# Editing a minibinder against a xylose isomerase-like TIM barrel protein

The target, a xylose isomerase-like TIM barrel domain-containing protein from Actinomycetes: MVVRVCGIGDEGADSLVGQVRLHERLGLRGIELRAVDGRRVHELDAAGLDRVVAAVGGAGLVVPVLDTPLGDWSTTIGRDLADDERVLRASAGAAARLGCTRLRIMSYPNDGRPEPDWRRAVVERVRALARIAEDLGVTLLHENCVGWAGAGAERTLALLDEVGSPALRLLFDTGNGLAHGYPALPFLREVIPYVDHVHVKDGRRVGGTAVFGTPGSGEVRLGECVGLLLDAGYRGWFSLEPHVALIPHLDVADDPERRARAYADCVHAFRTLVGAVPAVTG

The starting design, a 67-residue minibinder: MFLLDDIEELLKIEDREELEKKFKEIIKRHNMSPIELSMILSSPESPKISVEKMEEIVSIVDEILEK

The two are predicted to dock like this:
Amino acid sequence: MVVRVCGIGDEGADSLVGQVRLHERLGLRGIELRAVDGRRVHELDAAGLDRVVAAVGGAGLVVPVLDTPLGDWSTTIGRDLADDERVLRASAGAAARLGCTRLRIMSYPNDGRPEPDWRRAVVERVRALARIAEDLGVTLLHENCVGWAGAGAERTLALLDEVGSPALRLLFDTGNGLAHGYPALPFLREVIPYVDHVHVKDGRRVGGTAVFGTPGSGEVRLGECVGLLLDAGYRGWFSLEPHVALIPHLDVADDPERRARAYADCVHAFRTLVGAVPAVTG
Amino acid sequence: MFLLDDIEELLKIEDREELEKKFKEIIKRHNMSPIELSMILSSPESPKISVEKMEEIVSIVDEILEK
Repeated sequence: MVVRVCGIGDEGADSLVGQVRLHERLGLRGIELRAVDGRRVHELDAAGLDRVVAAVGGAGLVVPVLDTPLGDWSTTIGRDLADDERVLRASAGAAARLGCTRLRIMSYPNDGRPEPDWRRAVVERVRALARIAEDLGVTLLHENCVGWAGAGAERTLALLDEVGSPALRLLFDTGNGLAHGYPALPFLREVIPYVDHVHVKDGRRVGGTAVFGTPGSGEVRLGECVGLLLDAGYRGWFSLEPHVALIPHLDVADDPERRARAYADCVHAFRTLVGAVPAVTG
Repeated sequence: MFLLDDIEELLKIEDREELEKKFKEIIKRHNMSPIELSMILSSPESPKISVEKMEEIVSIVDEILEK
């Protein structure tokens, strides 16, 4: 069985060229795009997007997911819908140029309103975006991260049920439950039928938050998560998001070579872990 | 105040007591949990934060959760 491994390129390098070269050197066949040359992909002008398409295509890289800022920390649920519609349409347009049909979203930090009002507004917003995504032929992948539905399986499943759109599915991040206080495996068991993409992140819960670590070195039980996904029929990508800048002792700040090496070490560690999973070996 | 502006101001604070005060102001202003703000601050999509600053944030979260 072949396991598809890629990563979020800007974890390893800031520049478009650096991201592509790093993925080529690592023998990765895919790249998840978020930011290149300090800009989000949806913000690029036509010439910038042309350069991304040429570099990714020239390297033979598949783009399984484009990461959007929709619903992330850079906004709150108080954001004007028209602004989100513009971001969605720009993101879908860029994704189409890249042969990509999946867009990562989150579920909006609160803007100070009571929790029931926050929930209602998030559901209405995501439903509106999902309807646009249906028309555009793209799928929105909600990541268990920040926002109303990031806090656990109950809210994640409620969002899916209340939005009720085939264009809304899930991105499972193996490490984000550490900060929220839920273990990855029980969460995954509840949401696994809806998972279309996986972010690989490991670490330990320390106090009320997470300390990141190299894949396999933490407590999220990555091997068991991979095994559970494969046994359930998942054949999508496993995309590295190790937060190399925040792993203690790597000292990657302002050092592009250390950053690239730390990213490469995380990819290697995950590949080694995957090679030991019974579903892969057997 | 917008969340991005709050975060950018927070990351400039060097004094530990002022950092904690601002952190508490942000979670109250936005009606969010200390856990959610710490996840936002550790996000690679957020303005860059050092390991040392993140360790201070972790200690602030721990103190808040002990109540």

The site consisted largely of target loops. Target Trp73 met the binder's first helix, its third helix and the loop that followed, and nearby lay charged target residues such as Arg34, Arg40 and Asp72. The third helix also reached target Val146, Ala179 and Phe212, while the fourth lay along target Gly207, Gly208 and Thr209.

However plausible they may seem, all the structures and binding effects described here are predictions, not measurements.

## Round 1: E45R

E45R underperformed the starting design in silico by a wide margin. Binder Glu45 had rested against target Trp73 and formed salt bridges with target Arg34, Arg40 and Arg104, despite nearby Asp67 and Asp72. The variant had no reliable predicted pose. Placing a positive charge among those arginines probably turned attraction into repulsion, and the edit was discarded.

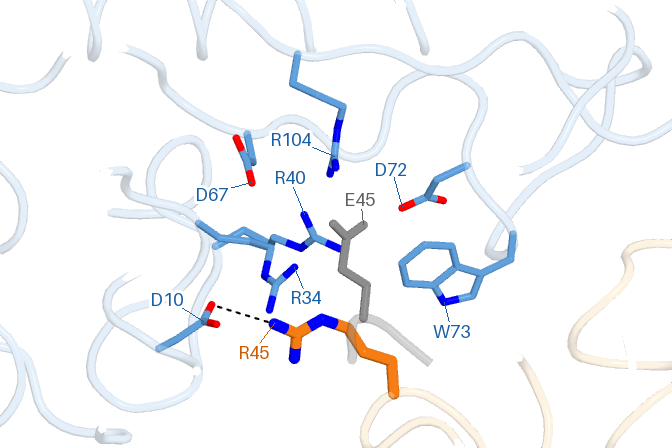
E45R near target Arg34, Arg40, Trp73 and Arg104, with the old side chain in gray, the new one in orange and target residues in blue. The close-ups each come from a single predicted structure, whose polar contacts are dashed; the text goes by what most predictions agree on, which may be fewer bonds.

## Round 2: L3E, L4T and D62Y

Together, L3E, L4T and D62Y greatly underperformed the starting design in silico and were dropped. Binder Leu3 had leaned on target Thr76 and Pro109, Leu4 on Trp73, and Asp62 on Gly207. The variant could not be placed with confidence. Making both leucines polar may have weakened a hydrophobic patch, although the bulky tyrosine could also have contributed.

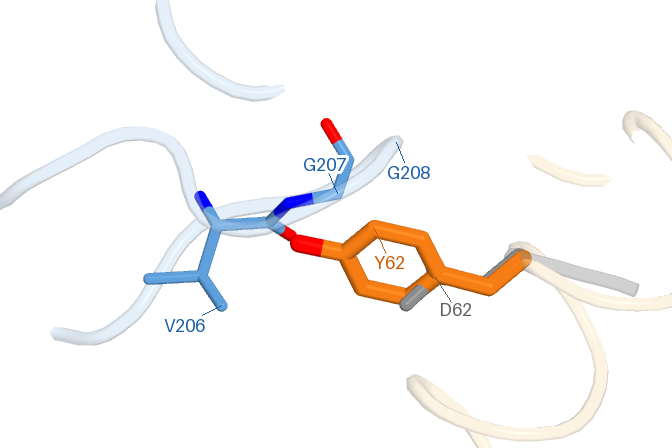
D62Y beside target Val206, Gly207 and Gly208, with the variant laid onto the earlier design's pose.

## Round 3: E45L

The edit E45L underperformed in silico, so the starting design stayed. Leucine avoided the positive charge of arginine, but it could not form the salt bridges of binder Glu45, and its binding pose was uncertain. A branched aliphatic side chain apparently offered too little in exchange.

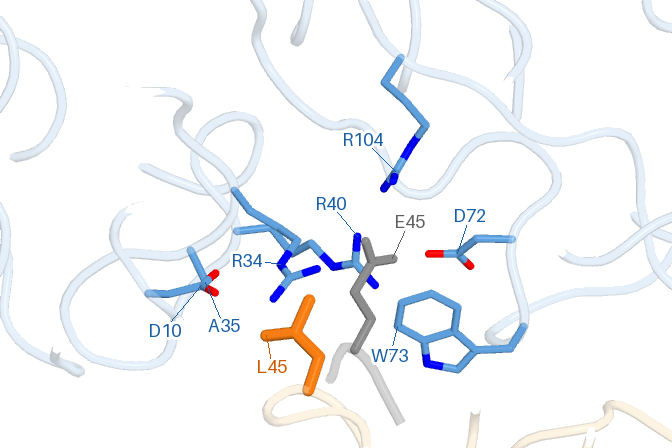
E45L among target Arg34, Arg40, Trp73 and Arg104.

## Round 4: M32V

With M32V, the design underperformed in silico, and methionine was retained. Binder Met32 had only grazed target Pro109 and Asn110, yet the variant lacked a dependable pose. So light a contact did not explain the loss; the β-branched valine may have disturbed the binder's own loop.

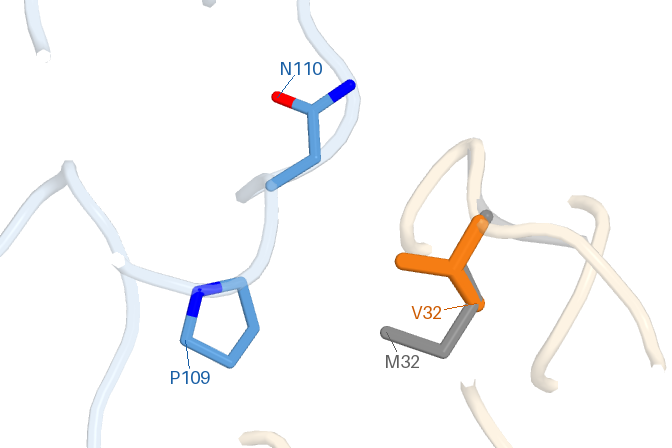
M32V next to target Pro109 and Asn110.

## Round 5: L3V

L3V underperformed the starting design in silico and was set aside. Binder Leu3, in the first helix, had sat against target Thr76 and Pro109, whereas the variant settled into no clear pose. Valine is also hydrophobic, but it is shorter and less favorable in helices, so reach or helix stability may have suffered.

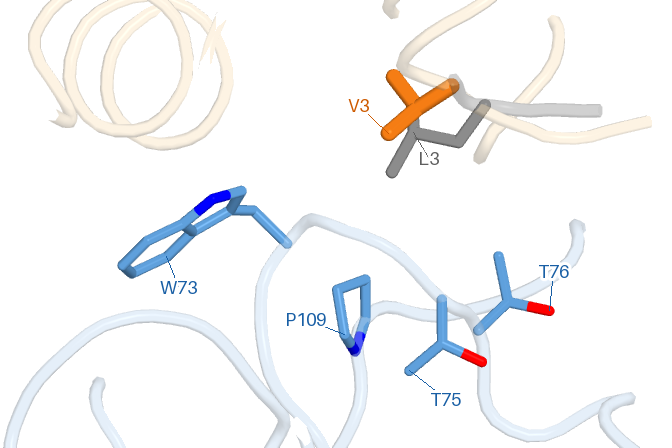
L3V near target Trp73, Thr76 and Pro109.

## Round 6: E45V, K48D and S50I

The combination of E45V, K48D and S50I underperformed heavily in silico and was not kept. All three lay in the loop after the binder's third helix. K48D removed a positive charge from near target Arg259, which might have helped, but E45V gave up the salt bridges, and S50I added bulk where serine had brushed target Leu246. With no trustworthy pose, their effects could not be separated.

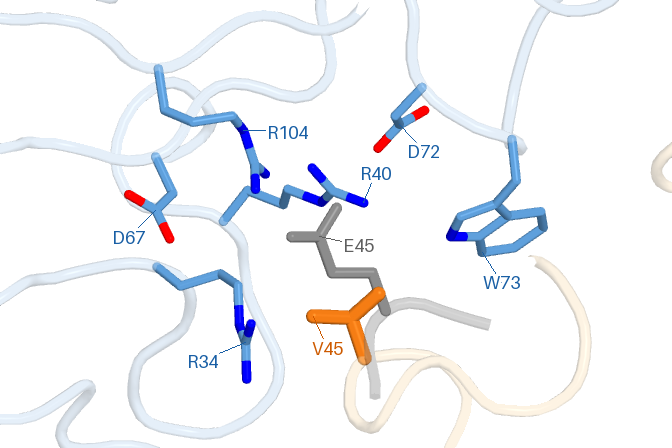
E45V near target Arg34, Arg40, Trp73 and Arg104, with the variant laid onto the earlier design's pose.

## Round 7: R29F, S43D and M54F

A variant carrying R29F, S43D and M54F outperformed the starting design in silico and became the best design so far. Binder Arg29 had scarcely reached target Asp111 and Gly112; Phe29 lay against both and made a backbone hydrogen bond with Gly112. Binder Phe54 met target Leu250, where methionine had only skimmed Leu246, and Asp43 remained in light contact with target Trp73.

The pose also shifted. Binder Phe2 gained contact with target Thr75 and Arg79, and Leu3 with Trp73, while binder His30 and Asn31 lost their contacts with Gly112. The new rings may have improved packing, but no single edit could be credited.

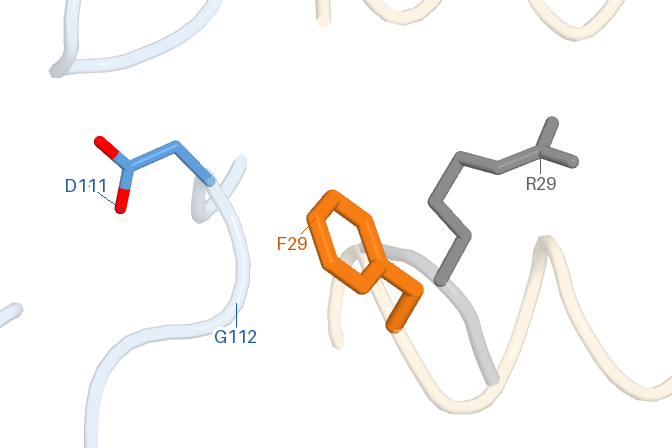
R29F beside target Asp111 and Gly112.

## Round 8: S50I

On its own, S50I fell far short, underperforming the best design so far in silico, and was rejected. Binder Ser50 had made only glancing contact with target Leu250, which did not explain why the variant's pose became unreliable. The loop may have needed a small or polar residue here, a reading also consistent with round 6.

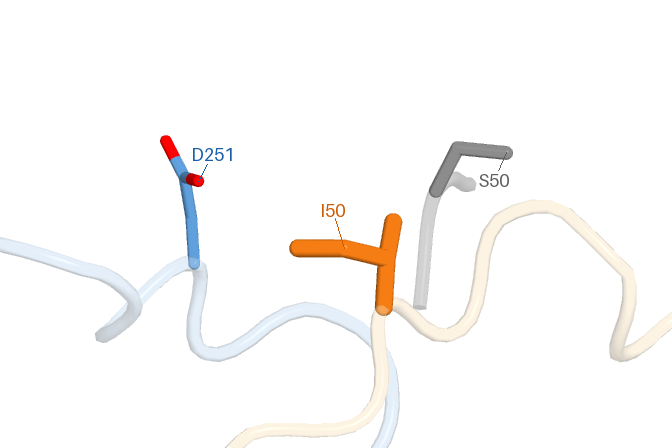
S50I near target Asp251.

## Round 9: L4I, E36K and S46E

L4I, E36K and S46E together underperformed sharply in silico, and none was carried forward. Binder Leu4 had touched target Ser74, Glu36 had lain against His180, and Ser46 against Trp73. No convincing pose emerged. The change in branching, the charge reversal or the new carboxylate beside the tryptophan could each have been responsible.

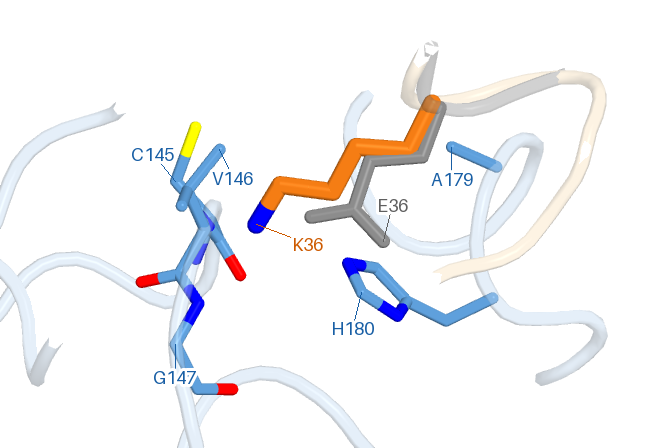
E36K near target Val146, Gly147, Ala179 and His180, with the variant laid onto the earlier design's pose.

## Round 10: L4F, S38D and V51L

The set L4F, S38D and V51L underperformed the best design so far by a large margin in silico and was discarded. Binder Leu4 had met target Ser74, while Ser38 and Val51 had been at the edge of contact with Thr209 and Leu250, respectively. The variant's placement was uncertain. Added bulk or a partly buried charge may have been costly, but no edit was tested alone.

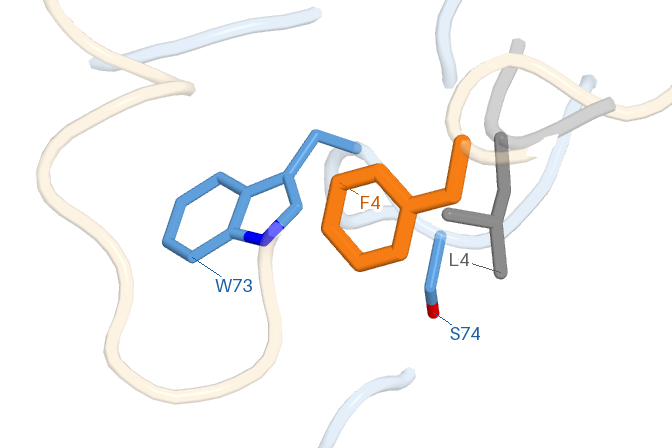
L4F beside target Trp73 and Ser74.

## Round 11: S38T

S38T outperformed the best design so far in silico and replaced it. In the binder's third helix, Ser38 had only just reached target Thr209 in the shifted pose. Thr38 hydrogen-bonded both to Thr209 and to the backbone of Gly208. Threonine keeps the hydroxyl and adds a methyl group, which probably held the side chain in a useful orientation. Here the gain could be assigned to one edit.

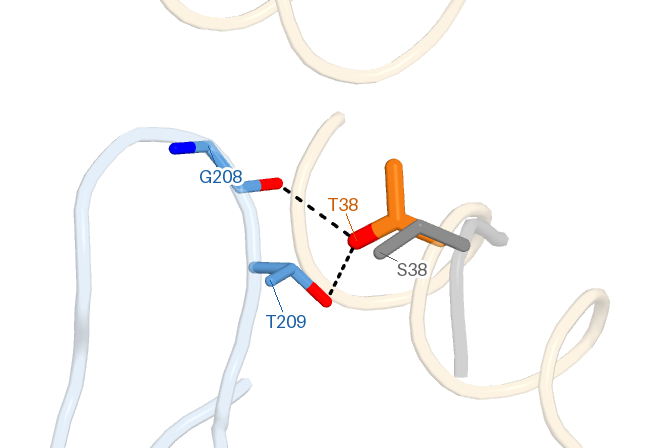
S38T beside target Gly208 and Thr209.

## Round 12: F2D, N31G and E45F

With F2D, N31G and E45F, the design far outperformed the best design so far in silico, and all three edits were kept. Binder Phe45 gave up the glutamate's remaining salt bridge, to target Arg34, but escaped the like charge of Asp10 and stayed against Trp73. An aromatic ring may have suited that tryptophan better than the aliphatic residues tried earlier, though those were tested from a different pose.

The other edits reduced contact. Binder Asp2 only grazed target Thr76, where phenylalanine had covered Thr75, Thr76 and Arg79. Binder Gly31 lost the asparagine's hydrogen bond to target Asn110 and hardly reached Trp118, and Leu3 left target Pro109. Contacts alone therefore did not explain so large a gain, which belonged to the edits as a group.

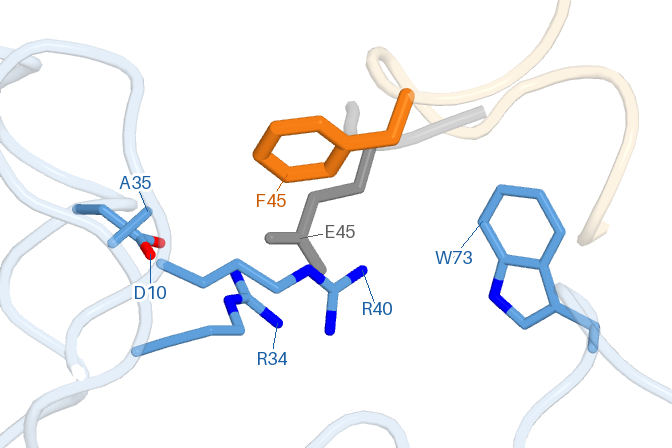
E45F among target Asp10, Arg34, Arg40 and Trp73.

## Round 13: I40A

Shortening a side chain with I40A gave a design that underperformed in silico, so isoleucine stayed. Binder Ile40 had spanned target Trp73 and Val146, but alanine reached only Trp73. Although binder Phe45 picked up target Arg40, Thr38 lost its hydrogen bonds and Met39 parted from target Ala210. The larger hydrophobic residue seemed to help seat the whole third helix.

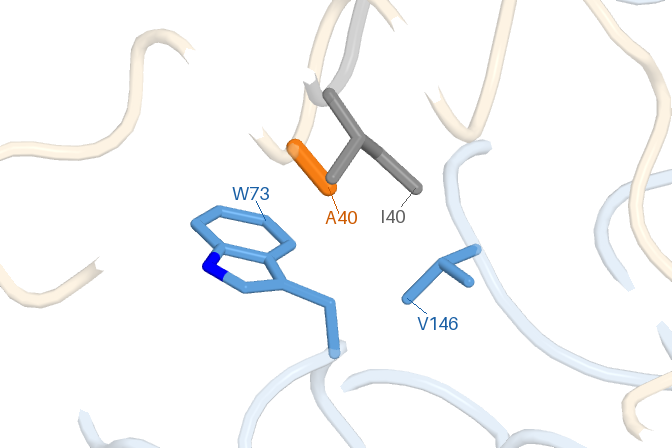
I40A near target Trp73 and Val146.

## Round 14: F29R, T38S and M39F

In silico, F29R, T38S and M39F together underperformed the best design so far and were dropped. Binder Arg29 kept the backbone hydrogen bond to target Gly112 but lost the ring's packing, and Ser38 lost the hydrogen bonds to Gly208 and Thr209. Binder Phe39 still touched target Phe212 but exchanged Ala179 and Ala210 for His243, while Leu3 regained Pro109. Round 11 suggested that losing threonine accounted for part of the decline.

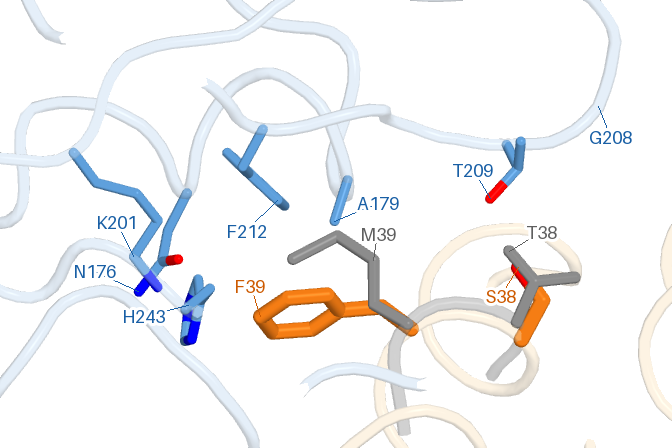
M39F and T38S near target Ala179, Gly208, Thr209, Phe212 and His243.

## Round 15: S33E, T38Y and P44W

S33E, T38Y and P44W underperformed severely in silico, leaving the best design so far unchanged. Binder Ser33 had hydrogen-bonded to the backbone of target Ala179, Thr38 to Gly208 and Thr209, and Pro44 had rested on Ala245. The variant had no well-defined pose. Each edit enlarged a compact residue close to the target, so crowding was a plausible cause.

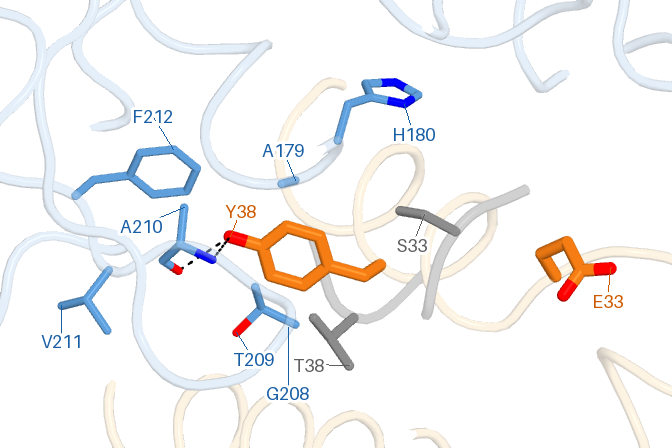
T38Y and S33E near target Ala179, His180, Gly208 and Thr209.

## Round 16: F29R, F45H and E66K

The variant with F29R, F45H and E66K roughly matched the best design so far in silico and did not replace it. Binder Arg29 again kept the backbone hydrogen bond to target Gly112 without the ring's packing, and His45 lay against Trp73 as phenylalanine had. Binder position 66, in the fourth helix, made no lasting target contact either way. Unless opposing effects canceled, Phe29 was dispensable and another aromatic ring could serve at position 45.

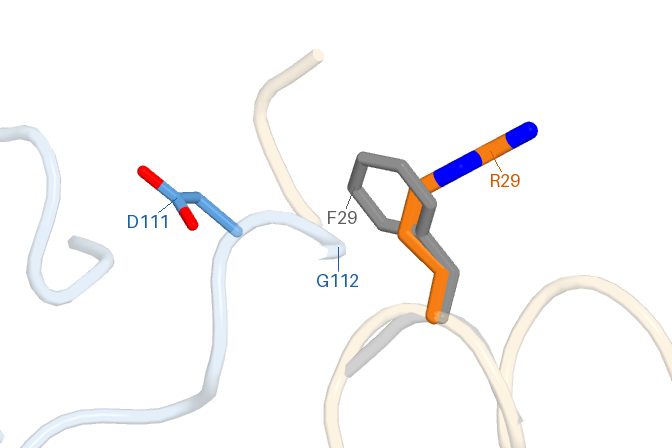
F29R beside target Asp111 and Gly112.

## Round 17: V61Y

V61Y underperformed in silico and was not adopted. Binder Val61, in the fourth helix, had sat against target Gly208. Tyrosine kept that contact, added Gly207 and hydrogen-bonded to Arg205. These gains did not explain the result; accommodating the large ring may have carried a cost of its own.

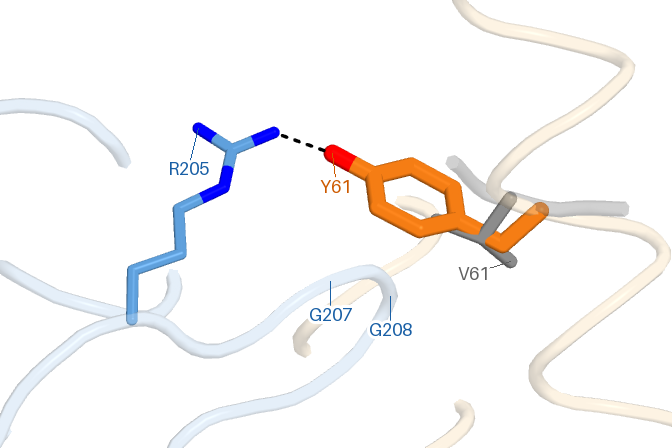
V61Y near target Arg205, Gly207 and Gly208.

## The final design

The best design overall came from round 12 and carried F2D, R29F, N31G, S38T, S43D, E45F and M54F. It far outperformed the starting design in silico, and its interface was predicted with confidence.

Its sequence: MDLLDDIEELLKIEDREELEKKFKEIIKFHGMSPIELTMILSDPFSPKISVEKFEEIVSIVDEILEK

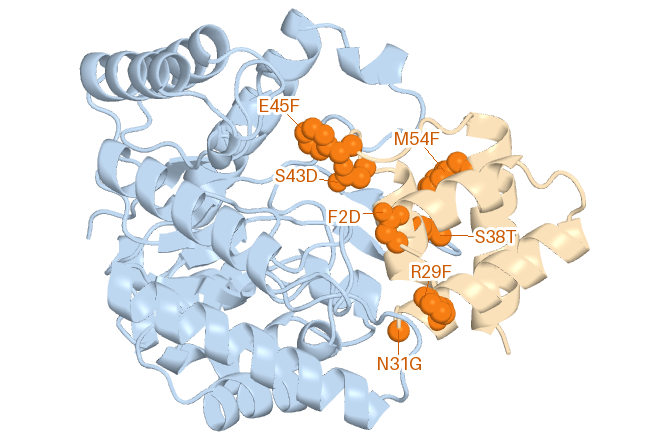
The whole final complex, with the target in pale blue, the binder in pale orange and side chains that differ from the start as orange spheres.

## What the predictions favored at this site

The predictions favored a binder gathered around target Trp73, which met binder positions 3, 4, 40, 43, 45 and 46. Leucine was preferred to valine at position 3, and isoleucine, reaching across to target Val146, to alanine at position 40. At position 45, the best-performing designs carried an aromatic ring, phenylalanine or histidine. Glutamate was workable there, whereas arginine, leucine and a combination containing valine fared worse.

Along target Gly207 to Thr209, the predictions favored compact side chains: threonine at binder position 38 for its hydrogen bonds, and valine over tyrosine at position 61. Binder Met39 lay against target Ala179, Ala210 and Phe212, and Ser33 bonded to the Ala179 backbone, although neither was tested alone. Position 29 bonded to target Gly112 through its backbone and appeared to accept either phenylalanine or arginine.

The predictions disfavored shortening the hydrophobic residues at binder positions 3 and 40, combinations that enlarged the small residues at 33, 38 and 44, and β-branched replacements for Met32 and Ser50, even though those two loop residues made little contact with the target.